Substitutions in a nanobody designed against a Bradyrhizobium neutral endopeptidase

The target was a neutral endopeptidase from Bradyrhizobium, possibly a single domain of it: MSDPVSTIFEKASVKQGTEMTEAILSIDAFIEGNNQRAPLQIIVFAPERTDQSEYACLVRAPSLLGPDKLIYGIDQEQAKSLAIGFVKRLLKDKRLVDGSGKALKF

The starting nanobody, numbered sequentially like the target rather than by an antibody scheme, was: QVQLQESGGGLVQAGGSLTLSCAVSGLTFDDYTMGWFRQAPGKEREFVAAIPPIDDDTYYTDSVKGRFTISRDNAKNTVFLQMNSLKPEDTAVYYCAAIYGNAPGAATLEDPYDYWGQGTQVTVSS

The predicted pose of the binder on its target:
């Protein structure tokens, strides 16, 4: 994919409460199946250091996960890579579409 | 449809050994840190051991260091706890648990774990 899709952003700012927070992935799309489209929102936040000498990315995907999920790694790059991989696995075998029904590739 | 199934518990005399197994299905095993916890009657469930998915480091609570060994077989989606030199205070229900990612610190805490087994009883008689 040479250009970003408007419903999938890498390196975006998102609102968290009253403040903007850096995200490394933002998906605002739909999952299509059984002649219906269910809304899908996924945000992966930038890695932050934890108290246990590790980093974590928060993954928000209410329709797929319910509560937010922390994805841990031993450094920032591993936490990012594992968090992106986690989202790819959540979306494996799902048909992702935009508001017009056009297929999105992630 | 994630399932964690412990086995290998039982009655053993002090000084003896047991190997616990936890068969895991419904998840990408290679991406998970696996942990063992235990709960003795009337006590809080406590961390025992953990093994991350992608490095060789293993973690143990102090009371089991040198006696217990955690290991994993990614081809069989199974995590093991070898328990040697068992003591009466090791008597507990042992639970396996899984958390996505490489979490050396968080793996010692109960709350971050996403999936839990039903437990297997270990009873160490004097």

All structures and binding outcomes described here were computed, and none came from an experiment.

The first mutant, G101F/P104Y, altered the binder's CDR3, where G101 grazed target Y72 and L82 and P104 rested against target I74. It ranked far worse than the starting design and could not be placed reliably on the target. Two aromatic rings may have crowded the loop or changed a shape set by glycine and proline.

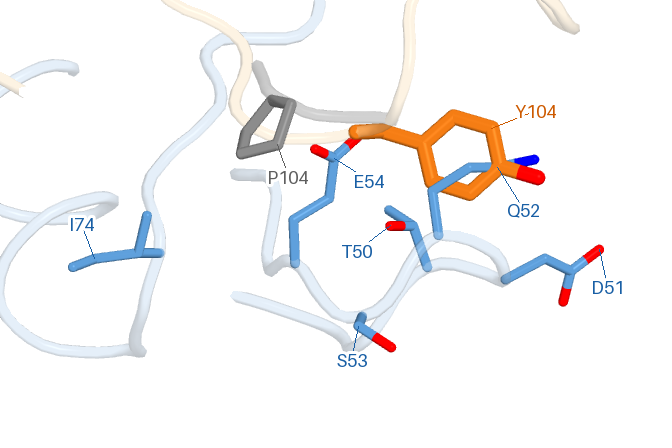
P104Y overlaid on the earlier pose near target E54 and I74, with the old side chain gray, the new one orange and target residues blue. These views use one predicted model apiece and draw its polar contacts as dashes; a bond that most other predictions lack is treated as absent in the text.

Y100K/G105D also changed CDR3. Y100 lay against target I71, L82 and F86 and hydrogen-bonded to the backbone of the latter two, while the G105 backbone bonded to target E54. The pair was predicted to be strongly deleterious, leaving the binding mode uncertain. Lysine probably suited the hydrophobic patch poorly, and aspartate may have been repelled by the acidic target residues nearby.

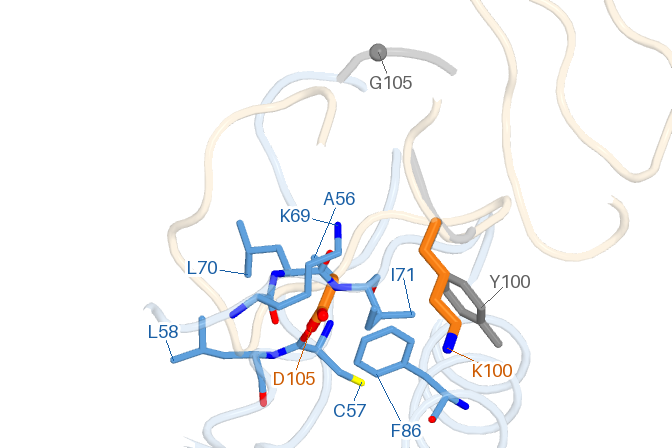
Y100K/G105D overlaid on the earlier pose, with target K69, I71 and F86.

A103S added a hydroxyl to a CDR3 side chain that touched target Y72. This mutant scored below the starting design and gave no dependable pose. A nonpolar methyl may have suited the tyrosine ring better than a group needing a hydrogen-bond partner.

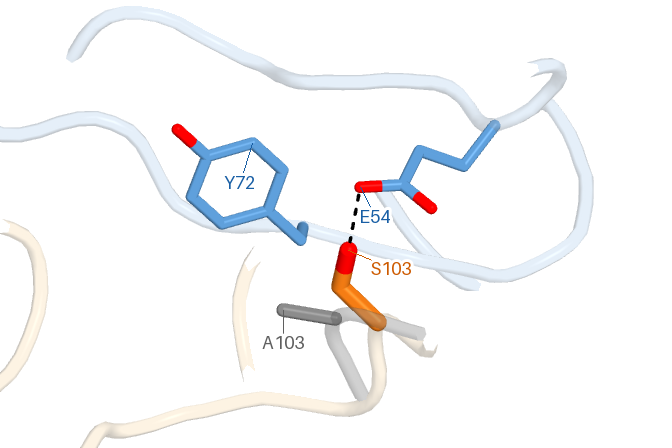
A103S beside target E54 and Y72.

In N102F/G105Y, both G105 and its CDR3 neighbor N102 became aromatic. N102 had formed backbone-to-backbone hydrogen bonds with target Y72 and G73, and had both touched and hydrogen-bonded to target Q78. The mutant underperformed badly in silico, and its position was unresolved. Phenylalanine lacks the hydrogen-bonding amide of asparagine, although the tyrosine could also have contributed.

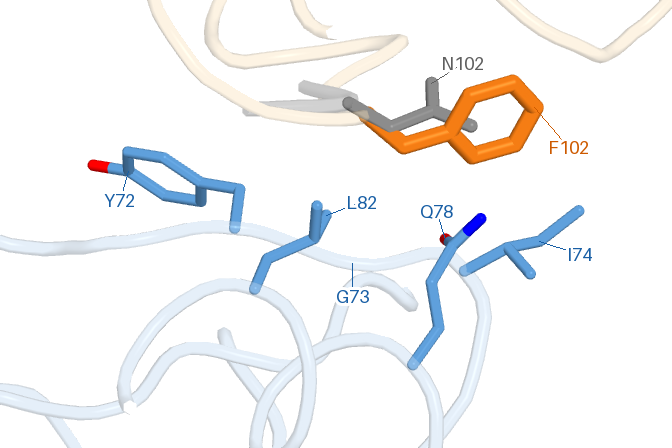
N102F near target Y72, G73 and Q78.

I54F/I99L/G105R combined a change in CDR2, where I54 only brushed target Q78, with changes at I99, which lay against target Y72, and at G105. It ranked far better and became the best design so far. F54 settled against the target's helical residue L82, and R105 reached target D51 while keeping the backbone bond to target E54. L99 made only slight contact, with target K69. Added hydrophobic contact and a positive charge near acidic residues were plausible causes, but no substitution could be credited individually.

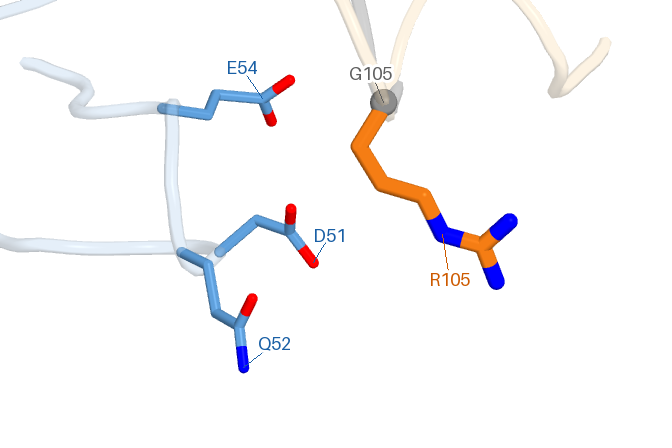
G105R with target D51, Q52 and E54.

L99Q then placed a polar amide where leucine had skimmed target K69. The mutant scored far below the best design so far. Q99 had no persistent target contact, but so small a loss hardly explained the result. A hydrophobic residue here may have helped support CDR3 itself.

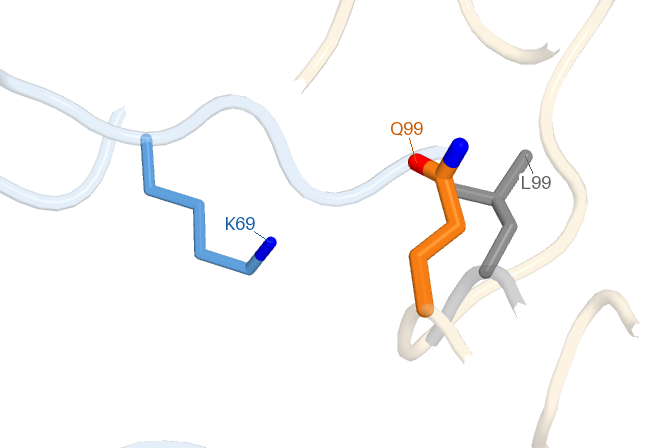
L99Q near target K69.

N102D exchanged the amide beside target Q78 for a carboxylate, at the residue whose backbone paired with target Y72 and G73. It was predicted to be highly deleterious, and no reliable complex emerged. Because the two side chains are similar in size, the likely cause was the partly buried charge or the loss of a hydrogen-bond donor.

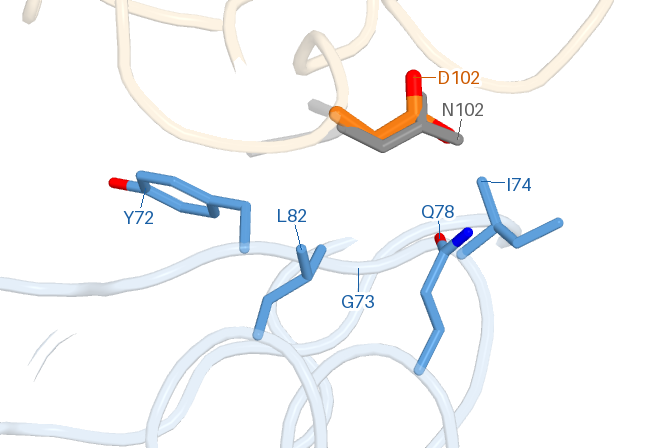
N102D overlaid on the earlier pose, with target Y72, G73 and Q78.

T33D/F54I/P104G altered all three CDRs. T33 had no lasting target contact, F54 touched target L82, and P104 touched target I74. The mutant ranked much worse and had no well-defined pose. Removing the phenyl ring, loosening CDR3 with glycine or adding a charge to CDR1 could each have been responsible.

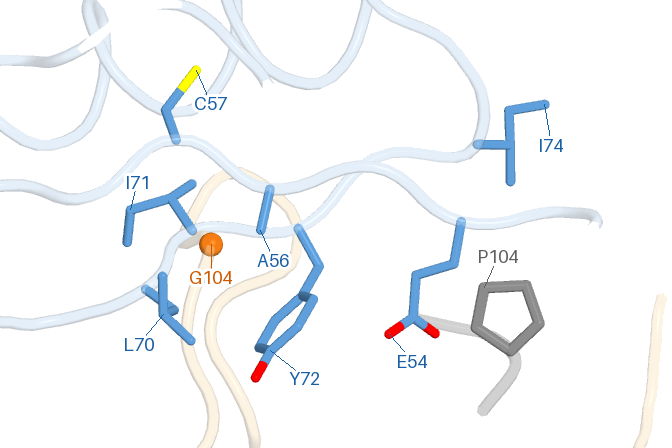
P104G overlaid on the earlier pose, with target E54, Y72 and I74.

A106I enlarged a CDR3 residue that sat against target Y72 and bonded through its backbone to target E54. It underperformed the best design so far in silico. I106 kept both interactions and also reached target Q52, so the contacts did not account for the decline. The branched side chain may have strained the loop.

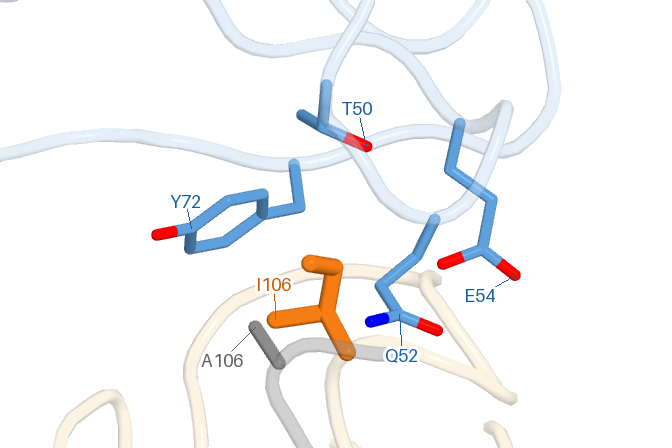
A106I among target Q52, E54 and Y72.

P112R replaced a CDR3 proline in marginal contact with target K69 and Y72. The substitution was predicted to be beneficial and was carried forward. R112 only grazed Y72, which left the gain largely unexplained, although removing proline may have let the loop settle more favorably.

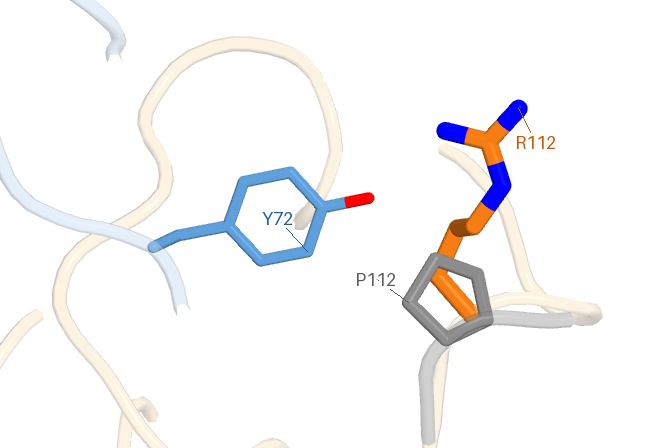
P112R beside target Y72.

Y100D put a short acidic side chain in place of the ring lying against target I71, L82 and F86. This mutant scored far below the best design so far and could not be positioned with confidence. Aspartate probably left the hydrophobic patch uncovered while bringing a charge into it.

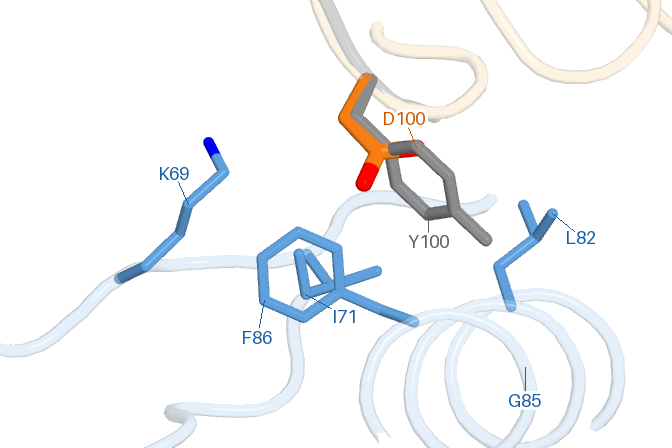
Y100D overlaid on the earlier pose, with target I71, L82 and F86.

D31L/P52T changed CDR1 and CDR2. D31 had formed a salt bridge with target R89 in the starting design but now only brushed target L82, and P52 had no stable target contact. The pair outperformed its parent in silico and became the best design so far. L31 lightly touched L82 and R89, and T52 still made no steady contact. Elsewhere, binder R105 gained a salt bridge with target D51, and binder R112 lay more firmly against target Y72. The benefit may therefore have been indirect, and could not be assigned to either substitution.

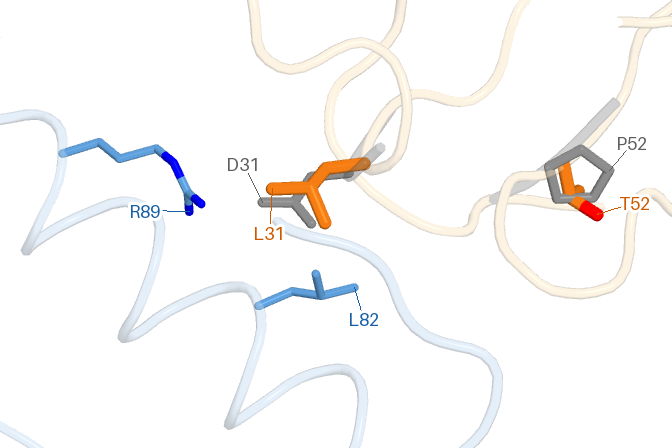
D31L/P52T with target L82 and R89.

Y100K/D114T replaced Y100, which by then also hydrogen-bonded to target R89, and the CDR3 residue D114, which formed a salt bridge with target K69. It ranked far worse, with no trustworthy pose. Losing both the aromatic contact and the charge pair was the likely cause, though their shares could not be separated.

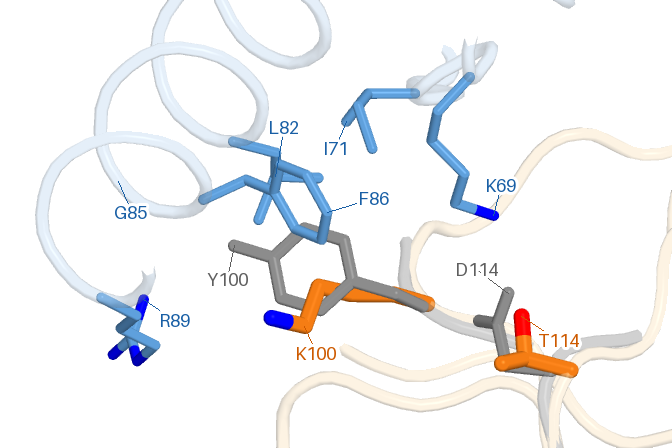
Y100K/D114T overlaid on the earlier pose, with target K69, I71, F86 and R89.

L31F/L99V/P104L made three hydrophobic exchanges. L31 had grazed target L82 and R89, L99 had grazed target K69, and P104 had rested on target E54 and I74. The combination was predicted to be deleterious. F31 made fuller contact with L82 and R89, V99 still skimmed K69, and L104 formed a backbone bond to E54 but lost I74. Binder N102 lost its bond to target G73, binder F54 left target Q78, and binder R105 shifted from target D51 toward Q52. A rearranged CDR3, perhaps from losing the proline, may have outweighed the added CDR1 contact.

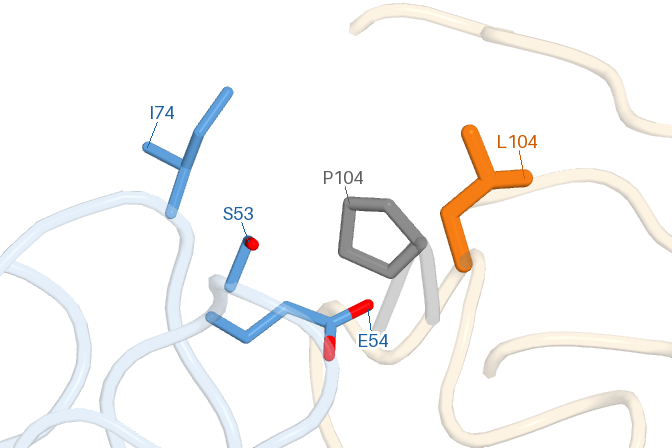
P104L near target S53, E54 and I74.

G101P/P104E introduced proline at the glycine bordering target Y72 and L82, and glutamate at the proline touching target E54 and I74. The mutant scored well below the best design so far, and its placement was uncertain. Proline may have distorted the backbone next to binder N102, and glutamate may have been repelled by target E54.

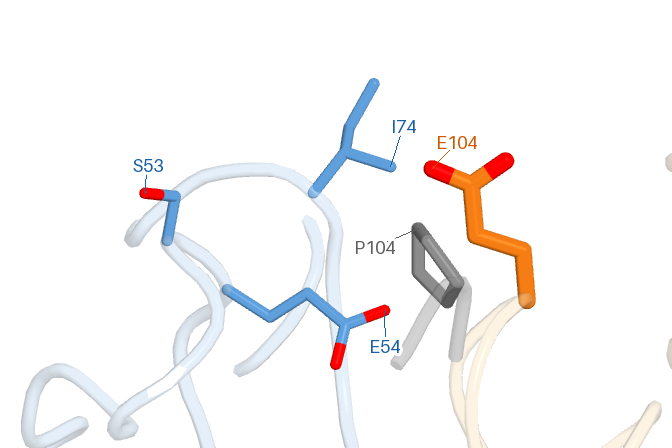
P104E near target S53, E54 and I74.

P104Y/R105Y/D114Y replaced that same proline and the two binder residues forming salt bridges, R105 with target D51 and D114 with target K69. It underperformed by a wide margin in silico and yielded no credible pose. Tyrosines could not reproduce either charge pair, and their bulk may also have disturbed the loop.

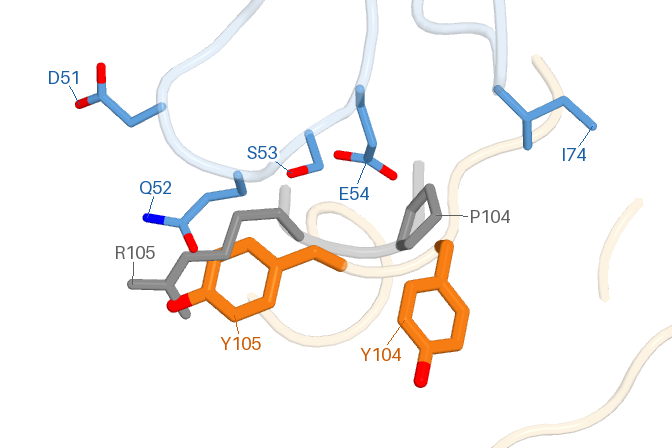
P104Y/R105Y with target D51, E54 and I74.

Y100A trimmed to a methyl the side chain that engaged target I71, L82, F86 and R89. It ranked far worse. A100 instead touched target K69 and paired with the backbone of target Y72. Binder T28 and D30 engaged target R89 and binder L99 met Y72, but binder R105 lost target D51 and binder F54 lost target Q78. The nanobody appeared to have shifted once the ring was gone, without recovering an equivalent fit.

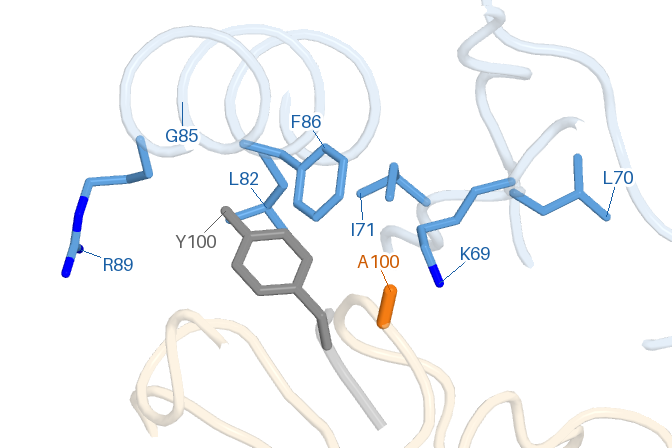
Y100A with target K69, I71, L82 and F86.

Y100M put a flexible hydrophobic chain in place of the same tyrosine. This too was predicted to be strongly deleterious. M100 retained contact with target I71 and F86 and paired with the target Y72 backbone, but lost L82 and the hydrogen bonds to the helix. Despite new contacts from binder T28, L99 and R105, the bond from N102 to target G73 and the salt bridge from R105 to target D51 disappeared. Hydrophobicity alone therefore seemed insufficient.

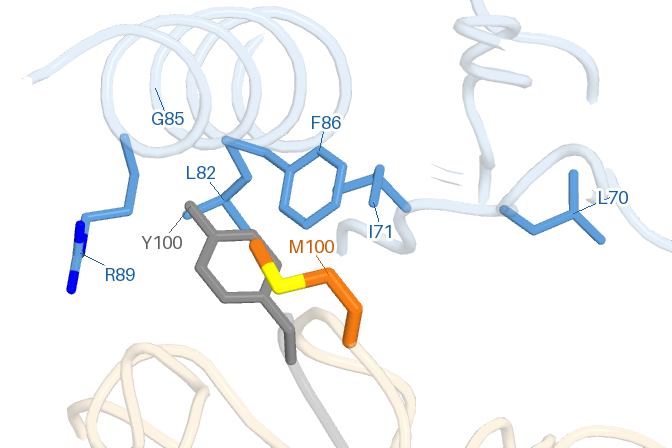
Y100M with target I71, L82, F86 and R89.

The best design overall carried D31L/P52T/I54F/I99L/G105R/P112R, ranked far better than the start and had a confidently predicted interface. Its sequence was: QVQLQESGGGLVQAGGSLTLSCAVSGLTFDLYTMGWFRQAPGKEREFVAAITPFDDDTYYTDSVKGRFTISRDNAKNTVFLQMNSLKPEDTAVYYCAALYGNAPRAATLEDRYDYWGQGTQVTVSS

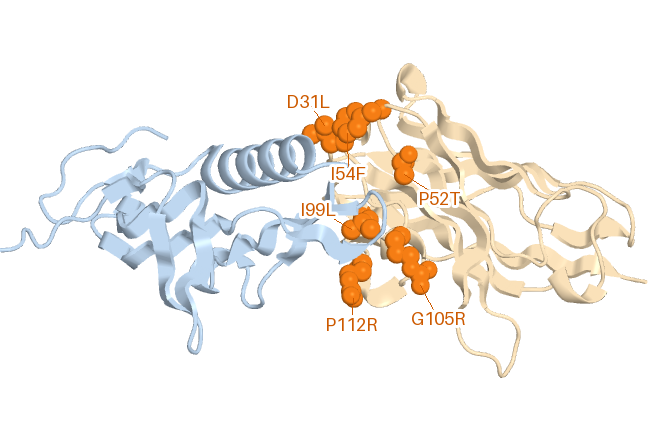
The final complex, with the target pale blue, the binder pale orange and side chains that differ from the start as orange spheres.

Overall, the predictions favored a CDR3 that joined the target's strand at Y72 and G73 to its helix from Q78 to R89. Binder position 100 called for tyrosine, with its ring against target I71, L82 and F86 and hydrogen bonds to the helix, and position 102 for a neutral asparagine beside target Q78. Alanine was preferred at binder positions 103 and 106, against target Y72, along with a hydrophobic residue at 99 and arginine over proline at 112. Evidence from combined substitutions, and thus less certain, supported keeping binder G101 and P104, phenylalanine at 54 against target L82, and the complementary charges of R105 with target D51 and D114 with target K69. The predictions disfavored replacing Y100, placing acidic residues at 100 or 102, and crowding the loop from 101 to 106 with aromatic or branched side chains, even where a larger residue added contacts.